Exploring a nanobody interface with bacterial L-rhamnose mutarotase

The target is a bacterial L-rhamnose mutarotase: MRRYAQVIQLRPEFKDEYIRYHEKVWPGVLATIEACNIRNYSIFLHGSLLVAYLEYHGEDFEADMRRMAADPETQRWWSIMDPMQEPVAEAPAGTRWLELPEVFHFDGAPIGSDS

The starting binder is a nanobody (VHH): QLQLQESGPGLVKPSETLSLTCTVSGGSVSGLGYFWSWIRQPPGKGLEWIGHINSSGRADYNPSLKNRVTISVDTSKNQFSLKLSSVTAADTAVYYCAREILFFNLMDSRGQGTLVTVSS

Computed backbone of the complex, before any changes:
């Protein structure tokens, strides 16, 4: 399992629209995320900064990302989301979502464990 | 199954325009959710992203090249193209076309590359 954290800017004029779309993400998009071995996917908003966190449980990340990108409903979803977003200022040229380094992790005991 | 093939002149004179075409097979340039990209590698240096275009014609370019670069798509031929104007010896490189997946900035397919030499 791998953890990913990423940031991108939300164009301010699309803030309400972006939030509205994410109140009810299309079922086919959610099904594709799950089929591609992604779990615990959250997007947080601070001002215009979007912060995504997700966990990948698959064996071949590139193959799963190719499978996700091949899904027609996901393609339509991304075509709507992409114009609302733009890279953060520090992102290298060609980068949209900037990946963040993990500087701390703690699993903790399972909730409800007797041990 | 997706294949990308670069084509164009291997030699370009200084101050002229470098022009390359990428032919796509096993997929469509009209597909949503992808960007179609040009990257290059000068001799002895790392990869440099030139720019990309999507099926709606939205193009983004490396700021260092923005004044000289145009990327276009021809859906009828299932191709996309690069034009880089006013070339100098610094533009000598192996040029690659690629497909980008929007999620994770992943280039899931890349051509074999074509060497373009800028020389008089």
């Amino acid at each position: 399992m791998r953890r990913y954290a990423q940031v991108i800017q939300l164009r301010p004029e699309f803030k309400d629209e972006y939030i509205r779309y994410h109140e009810k993400v299309w079922p086919g998009v959610l099904a594709t995320i799950e089929a591609c071995n992604i779990r615990n996917y959250s997007i947080f908003l601070h001002g215009s900064l979007l912060v995504a966190y997700l966990e990948y449980h698959g064996e071949d990340f590139e193959a799963d990302m190719r499978r996700m990108a091949a899904d027609p409903e996901t393609q339509r979803w991304w075509s709507i989301m992409d114009p609302m977003q733009e890279p953060v200022a520090e992102a290298p040229a060609g980068t949209r979502w900037l990946e963040l380094p993990e500087v701390f992790h703690f699993d903790g005991a399972p909730i409800g464990s007797d041990s | 199954q997706l294949q990308l093939q670069e084509s164009g002149p291997g030699l370009v004179k200084p101050s002229e325009t470098l022009s390359l075409t990428c032919t796509v097979s096993g997929g469509s340039v009209s597909g949503l959710g992808y960007f179609w990209s040009w990257i290059r590698q000068p001799p002895g240096k790392g990869l440099e992203w030139i720019g990309h275009i999507n099926s709606s014609g939205r193009a983004d370019y490396n700021p260092s090249l923005k004044n000289r670069v145009t990327i276009s798509v021809d859906t009828s031929k299932n191709q996309f193209s690069l034009k880089l104007s006013s070339v100098t010896a610094a533009d000598t490189a192996v040029y690659y076309c690629a497909r980008e997946i929007l999620f994770f900035n992943l280039m899931d397919s890349r051509g074999q590359g074509t060497l373009v030499t800028v020389s008089s």

The site on the target is largely helical. It offers nonpolar surface at F61, M65, M68, A69 and W78, among the polar or charged E62, R66, Q75 and D82. Target loops add R11, Y41 and the stretch from A93 to W97. Residues are numbered sequentially along each chain, not by an antibody scheme.

All structures and binding outcomes here are computed, and none has been measured. Each round alters the template, meaning the best design so far.

What happens when L102R puts a positive charge into the binder's CDR3 loop? The variant is a poorer predicted binder and is set aside. Leucine lies against target W78 and D82, while arginine keeps the W78 contact and forms a salt bridge with D82. Elsewhere, binder Y34 loses its hydrogen bond to the backbone of target A69, binder I101 leaves target W78, and binder R99 comes near the like charge of target R66. These disturbances may outweigh the new salt bridge.

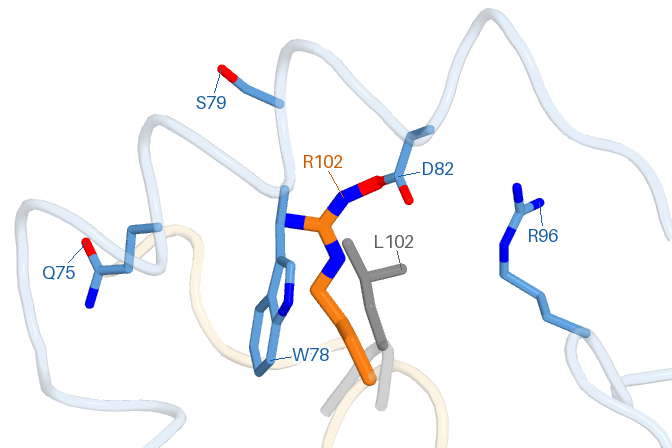
L102R is shown with the old side chain in gray, the new one in orange, and target residues including W78 and D82 in blue. The close-ups each come from a single predicted structure, whose polar contacts are dashed; some don't hold up in repeat predictions, and the text doesn't count them.

How does the starting design respond to F103Q+N105D, both in CDR3? It is predicted to bind better, and this variant becomes the template. At binder position 103, glutamine gives up the ring's contacts with target Y41 and L54, keeps W78 and reaches W97. Binder D105 retains the hydrogen bonds to the backbone of target R96 and W97 and now rests against R96, whose positive charge may suit an acid. Binder F104 also shifts from target Y4, Q6 and L54 toward M68 and W78. Neither change can be credited alone.

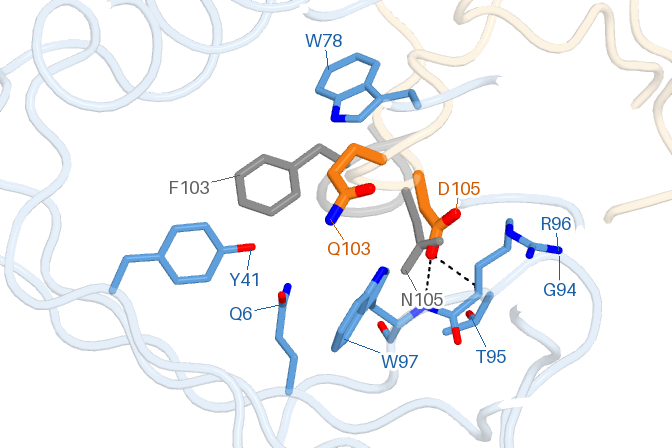
F103Q+N105D is shown with target Y41, W78, T95, R96 and W97.

What follows from R58K+Q103I, in CDR2 and CDR3? The pair ranks lower, so the template stays. Binder R58 makes a salt bridge with target D82 and a hydrogen bond to its backbone. Lysine makes neither, yet remains near the positive target R96. Binder I103 keeps target W78 but loses W97, and binder F104 slips off target M68 and W78. Losses in either loop could explain the result.

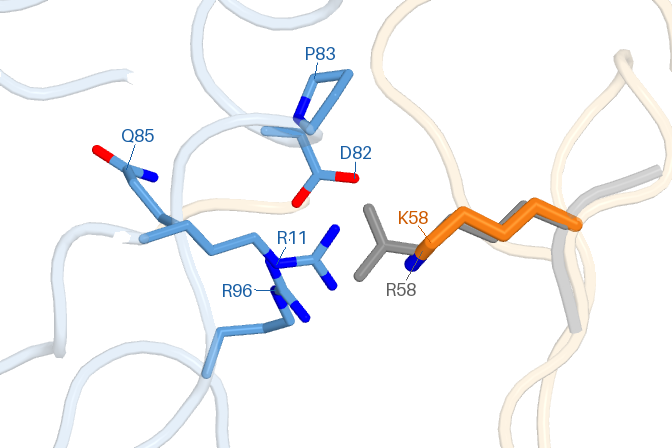
R58K is shown with target R11, D82 and R96.

Where does L102I+Q103F leave the design? It ranks about level with the template and is not adopted. Binder I102 touches target D82 but no longer W78. The restored F103 trades target W97 for Y41, and binder F104 again leaves target M68 and W78 for Y4 and Q6. CDR3 appears to have more than one workable arrangement, and glutamine at 103 does not seem essential.

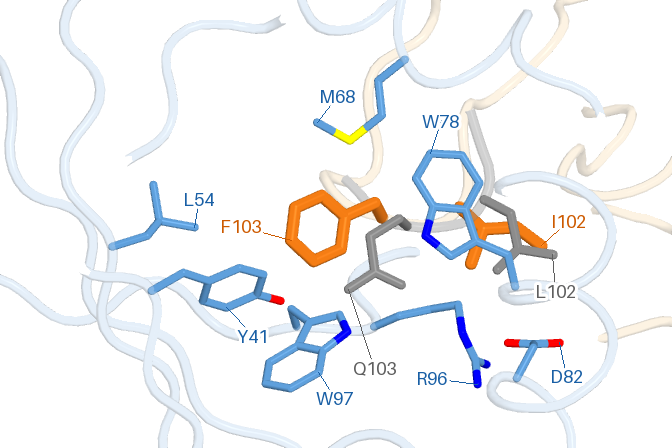
L102I+Q103F is shown with target Y41, W78, D82 and W97.

What does I101W do in CDR3? It is computed to be strongly unfavorable and is dropped. In the template, this isoleucine nestles among target M65, R66, A69 and W78. With tryptophan the binder cannot be placed reliably, so there are no new contacts to interpret. Plausibly, the large indole ring does not fit a space that suits a compact branched chain.

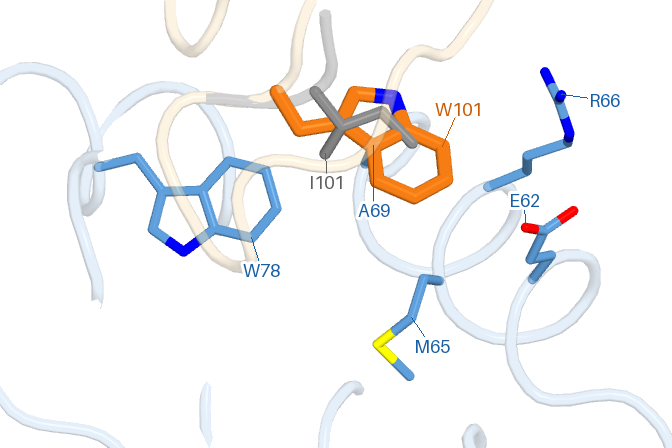
I101W is shown with target M65, R66, A69 and W78.

How does R58L+F104S fare? It is a far poorer predicted binder, with no dependable model of the complex, and the template stands. Leucine cannot reproduce the salt bridge from binder R58 to target D82. Serine lacks the ring that binder F104 lays against target M65, M68 and W78. Polar and hydrophobic interactions are removed together, so their shares of the loss are unknown.

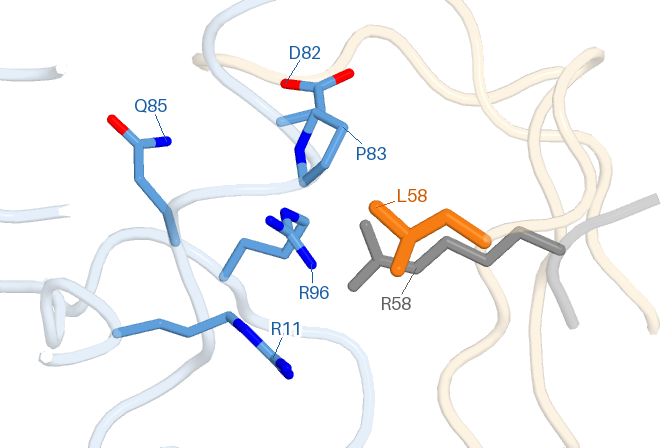
R58L is shown with target R11, D82 and R96.

Turning to CDR1, what is the effect of Y34S? The design ranks far lower and is discarded. The template's tyrosine leans on target A69, whereas the serine variant has no trustworthy placement. A broad ring can cover a small nonpolar side chain like alanine, and serine is probably too short to do so.

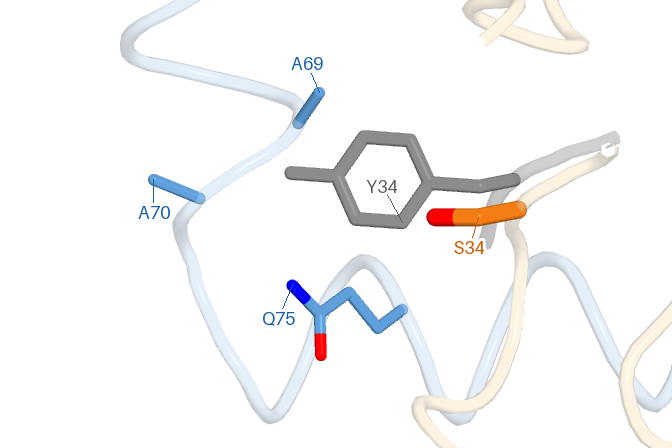
Y34S is shown with target A69, A70 and Q75.

What about D108S, late in CDR3? It is predicted to impair binding greatly and is not kept. Binder D108 lies against target R66, with a backbone hydrogen bond linking the two residues. With serine, how the binder sits becomes uncertain. Since serine retains the same backbone, the likelier loss is the acidic side chain beside a positive arginine.

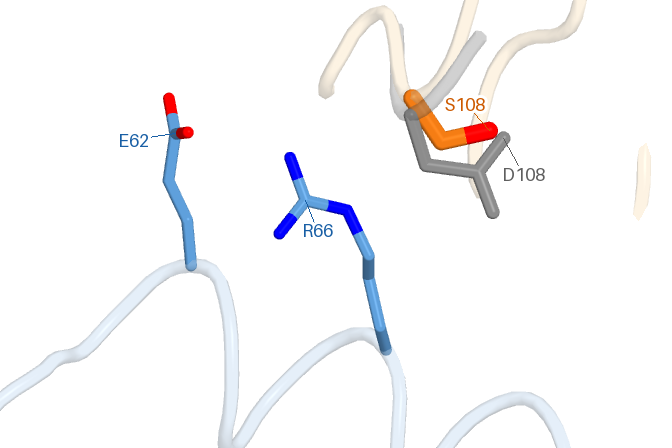
D108S is shown with target E62 and R66.

How does G31T, which adds a side chain in CDR1, compare with the template? It ranks higher and is carried forward alongside F103Q+N105D. Glycine has no consistent contact with the target, and threonine only grazes target Q75, so the contacts do not explain the gain. One possibility is that threonine, being less flexible, steadies the loop.

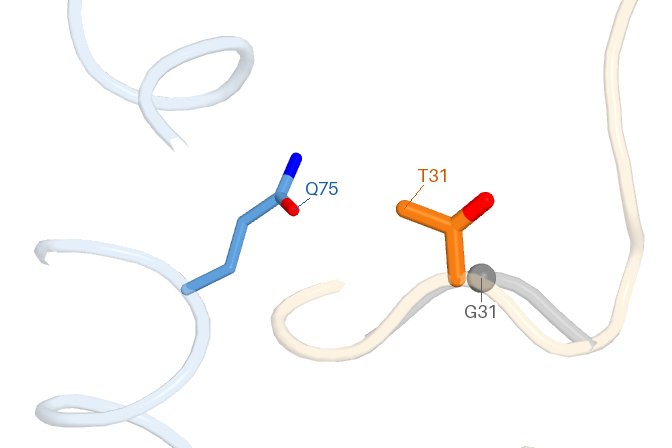
G31T is shown with target Q75.

What comes of F35Y+L102I, spanning CDR1 and CDR3? The result is a better predicted binder and the new template. Binder Y35 keeps the ring's contact with target D82 and adds a hydrogen bond to it, as a hydroxyl beside a carboxylate readily can. Binder I102 stays against target D82 and lets go of W78. The hydrogen bond is an appealing explanation, but F35Y is not tested alone, and the earlier round with L102I also carries a second change.

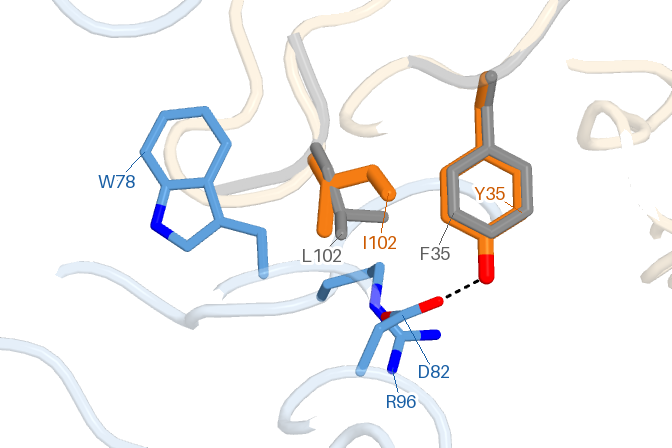
F35Y+L102I is shown with target W78, D82 and R96.

What if Q103L+D105A makes two CDR3 positions nonpolar? The design is predicted to bind far worse, and the template is retained. Binder L103 still meets target W78 and W97. Binder A105, however, merely brushes target G94, losing the aspartate's contact with target T95 and its hydrogen bond to the R96 backbone. Binder F104 also leaves target M68 and W78. The contacts point toward a lost grip on the target loop, though Q103L may contribute.

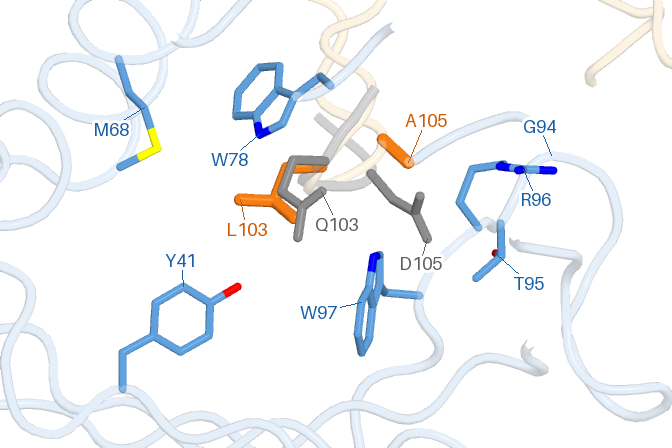
Q103L+D105A is shown with target W78, G94, T95, R96 and W97.

How do the neighboring CDR1 changes G33S+Y34H work out? Together they are computed to be highly unfavorable, and neither is kept. Binder S33 sits more closely against target Q75 and W78 than glycine does, and binder D60 gains a salt bridge with target R96. But binder H34 only skims target A69 and Q75, where tyrosine covers A69 and, in this template, hydrogen-bonds to its backbone. Taken with Y34S, this suggests that the reach of tyrosine matters more than the added contacts.

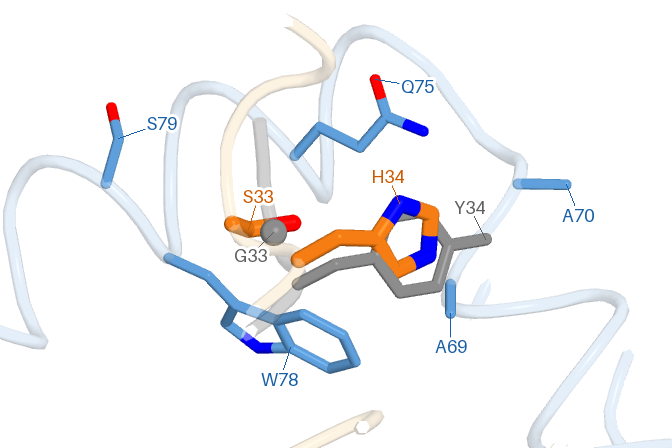
G33S+Y34H is shown with target A69, Q75 and W78.

What results from F104L, which exchanges one hydrophobic CDR3 side chain for another? It ranks far below the template and is rejected. Phenylalanine spans target F61, M65, M68 and W78, while leucine reaches only M65. A new hydrogen bond from binder Q103 to target W97 does not compensate. This round isolates position 104, and it suggests that the target's aromatic and methionine side chains call for a broad, flat ring as well as nonpolar character.

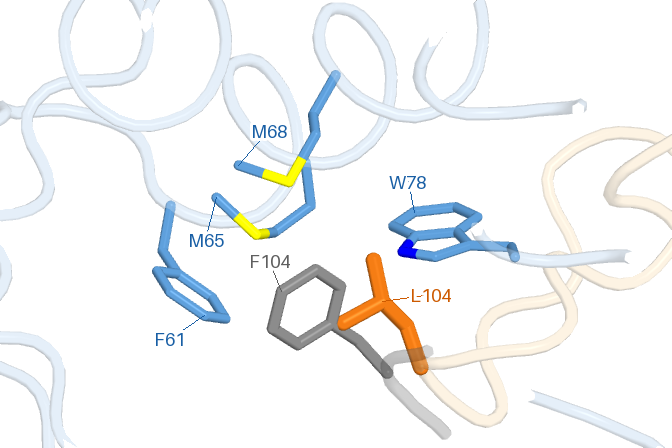
F104L is shown with target F61, M65, M68 and W78.

What happens when I101V+D108G shortens two CDR3 residues? The variant is a much poorer predicted binder, leaving the template in place. Valine, a carbon smaller than isoleucine, keeps target A69 and W78 but loses M65 and R66. Binder G108 makes no lasting contact with the target. Both changes withdraw from target R66, which may account for the large drop and would agree with D108S.

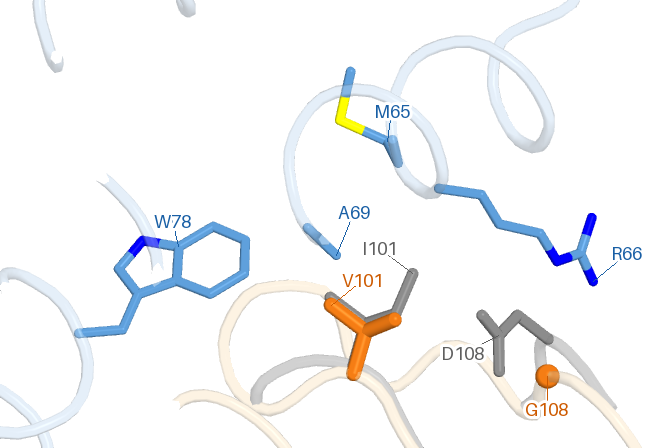
I101V+D108G is shown with target M65, R66, A69 and W78.

How does D60F+D105R, replacing acids in CDR2 and CDR3, affect the design? It is predicted to impair binding and is not taken up. Binder position 60 has only a glancing contact with target R96, before and after. Binder R105 lies against target T95 and hydrogen-bonds to it, but loses the bond to the R96 backbone. That loss, or a less suitable charge near target R96, may be responsible, although D60F cannot be ruled out.

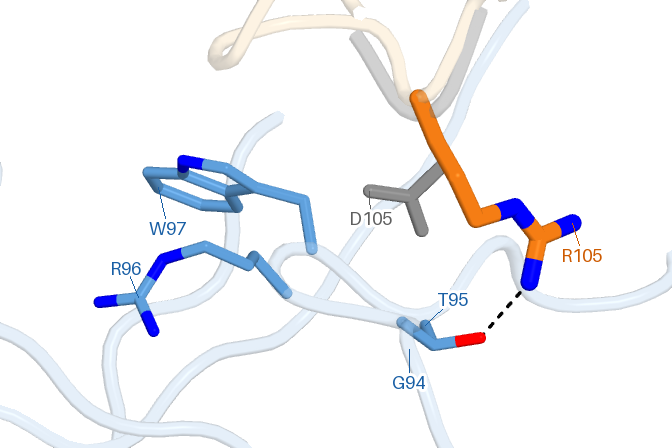
D105R is shown with target G94, T95, R96 and W97.

What is the outcome of the conservative CDR3 pair I101V+D105E? It is predicted to bind worse, so the template is unchanged. Binder V101 again loses target M65 and R66. Binder E105 keeps the bond to the target R96 backbone and adds hydrogen bonding to T95, yet the pair still falls short. The drop is smaller than with I101V+D108G, hinting that D108G carries its own cost or that glutamate partly offsets valine.

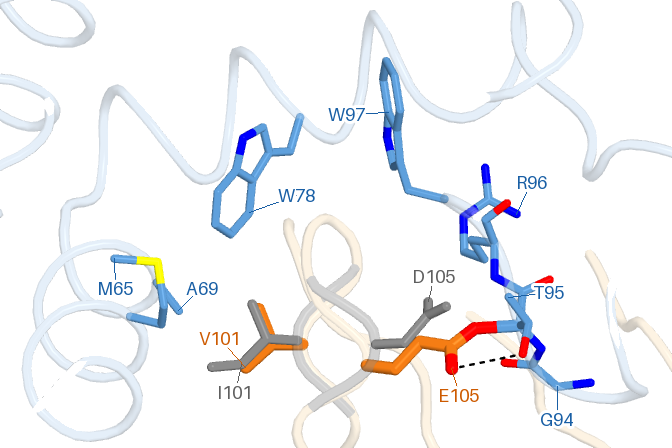
I101V+D105E is shown with target M65, A69, W78, T95 and R96.

The best design overall carries G31T+F35Y+L102I+F103Q+N105D. It is a far better predicted binder than the starting nanobody, and its interface is modelled with confidence.

Its sequence is: QLQLQESGPGLVKPSETLSLTCTVSGGSVSTLGYYWSWIRQPPGKGLEWIGHINSSGRADYNPSLKNRVTISVDTSKNQFSLKLSSVTAADTAVYYCAREIIQFDLMDSRGQGTLVTVSS

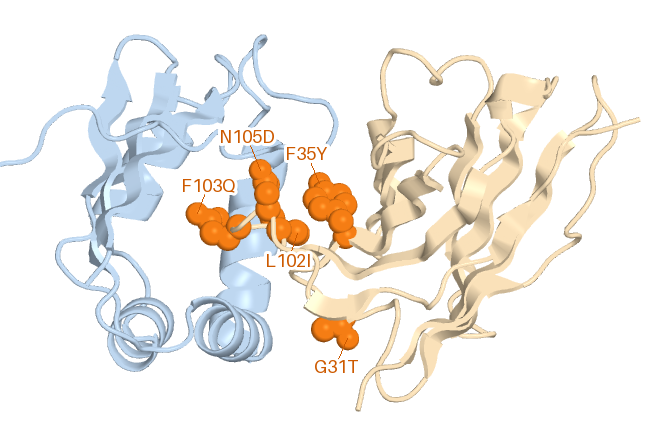
The whole final complex is shown with the target in pale blue, the binder in pale orange, and the side chains that differ from the start as orange spheres.

Against this target, the predictions favor closely fitted hydrophobic side chains on the helical surface. Binder position 104 does best with phenylalanine across target F61, M65, M68 and W78, and position 101 with isoleucine among target M65, R66, A69 and W78. Around them, the favored binder residues are Y34 over target A69, the acidic D108 beside target R66, and D105 hydrogen-bonded to the target loop at R96. Binder Y35 and I102 at target D82 are supported only as a pair, as are Q103 and D105, while T31 helps for reasons the contacts leave open.

The predictions argue against tryptophan at binder position 101, arginine at 102, leucine at 104, and serine at 34 or 108. On the less direct evidence of paired changes, they also discourage valine at 101, histidine at 34, alanine or arginine at 105, and replacing binder R58. A new salt bridge or hydrogen bond is not expected to pay here if it comes at the expense of the packing by binder Y34, I101 or F104.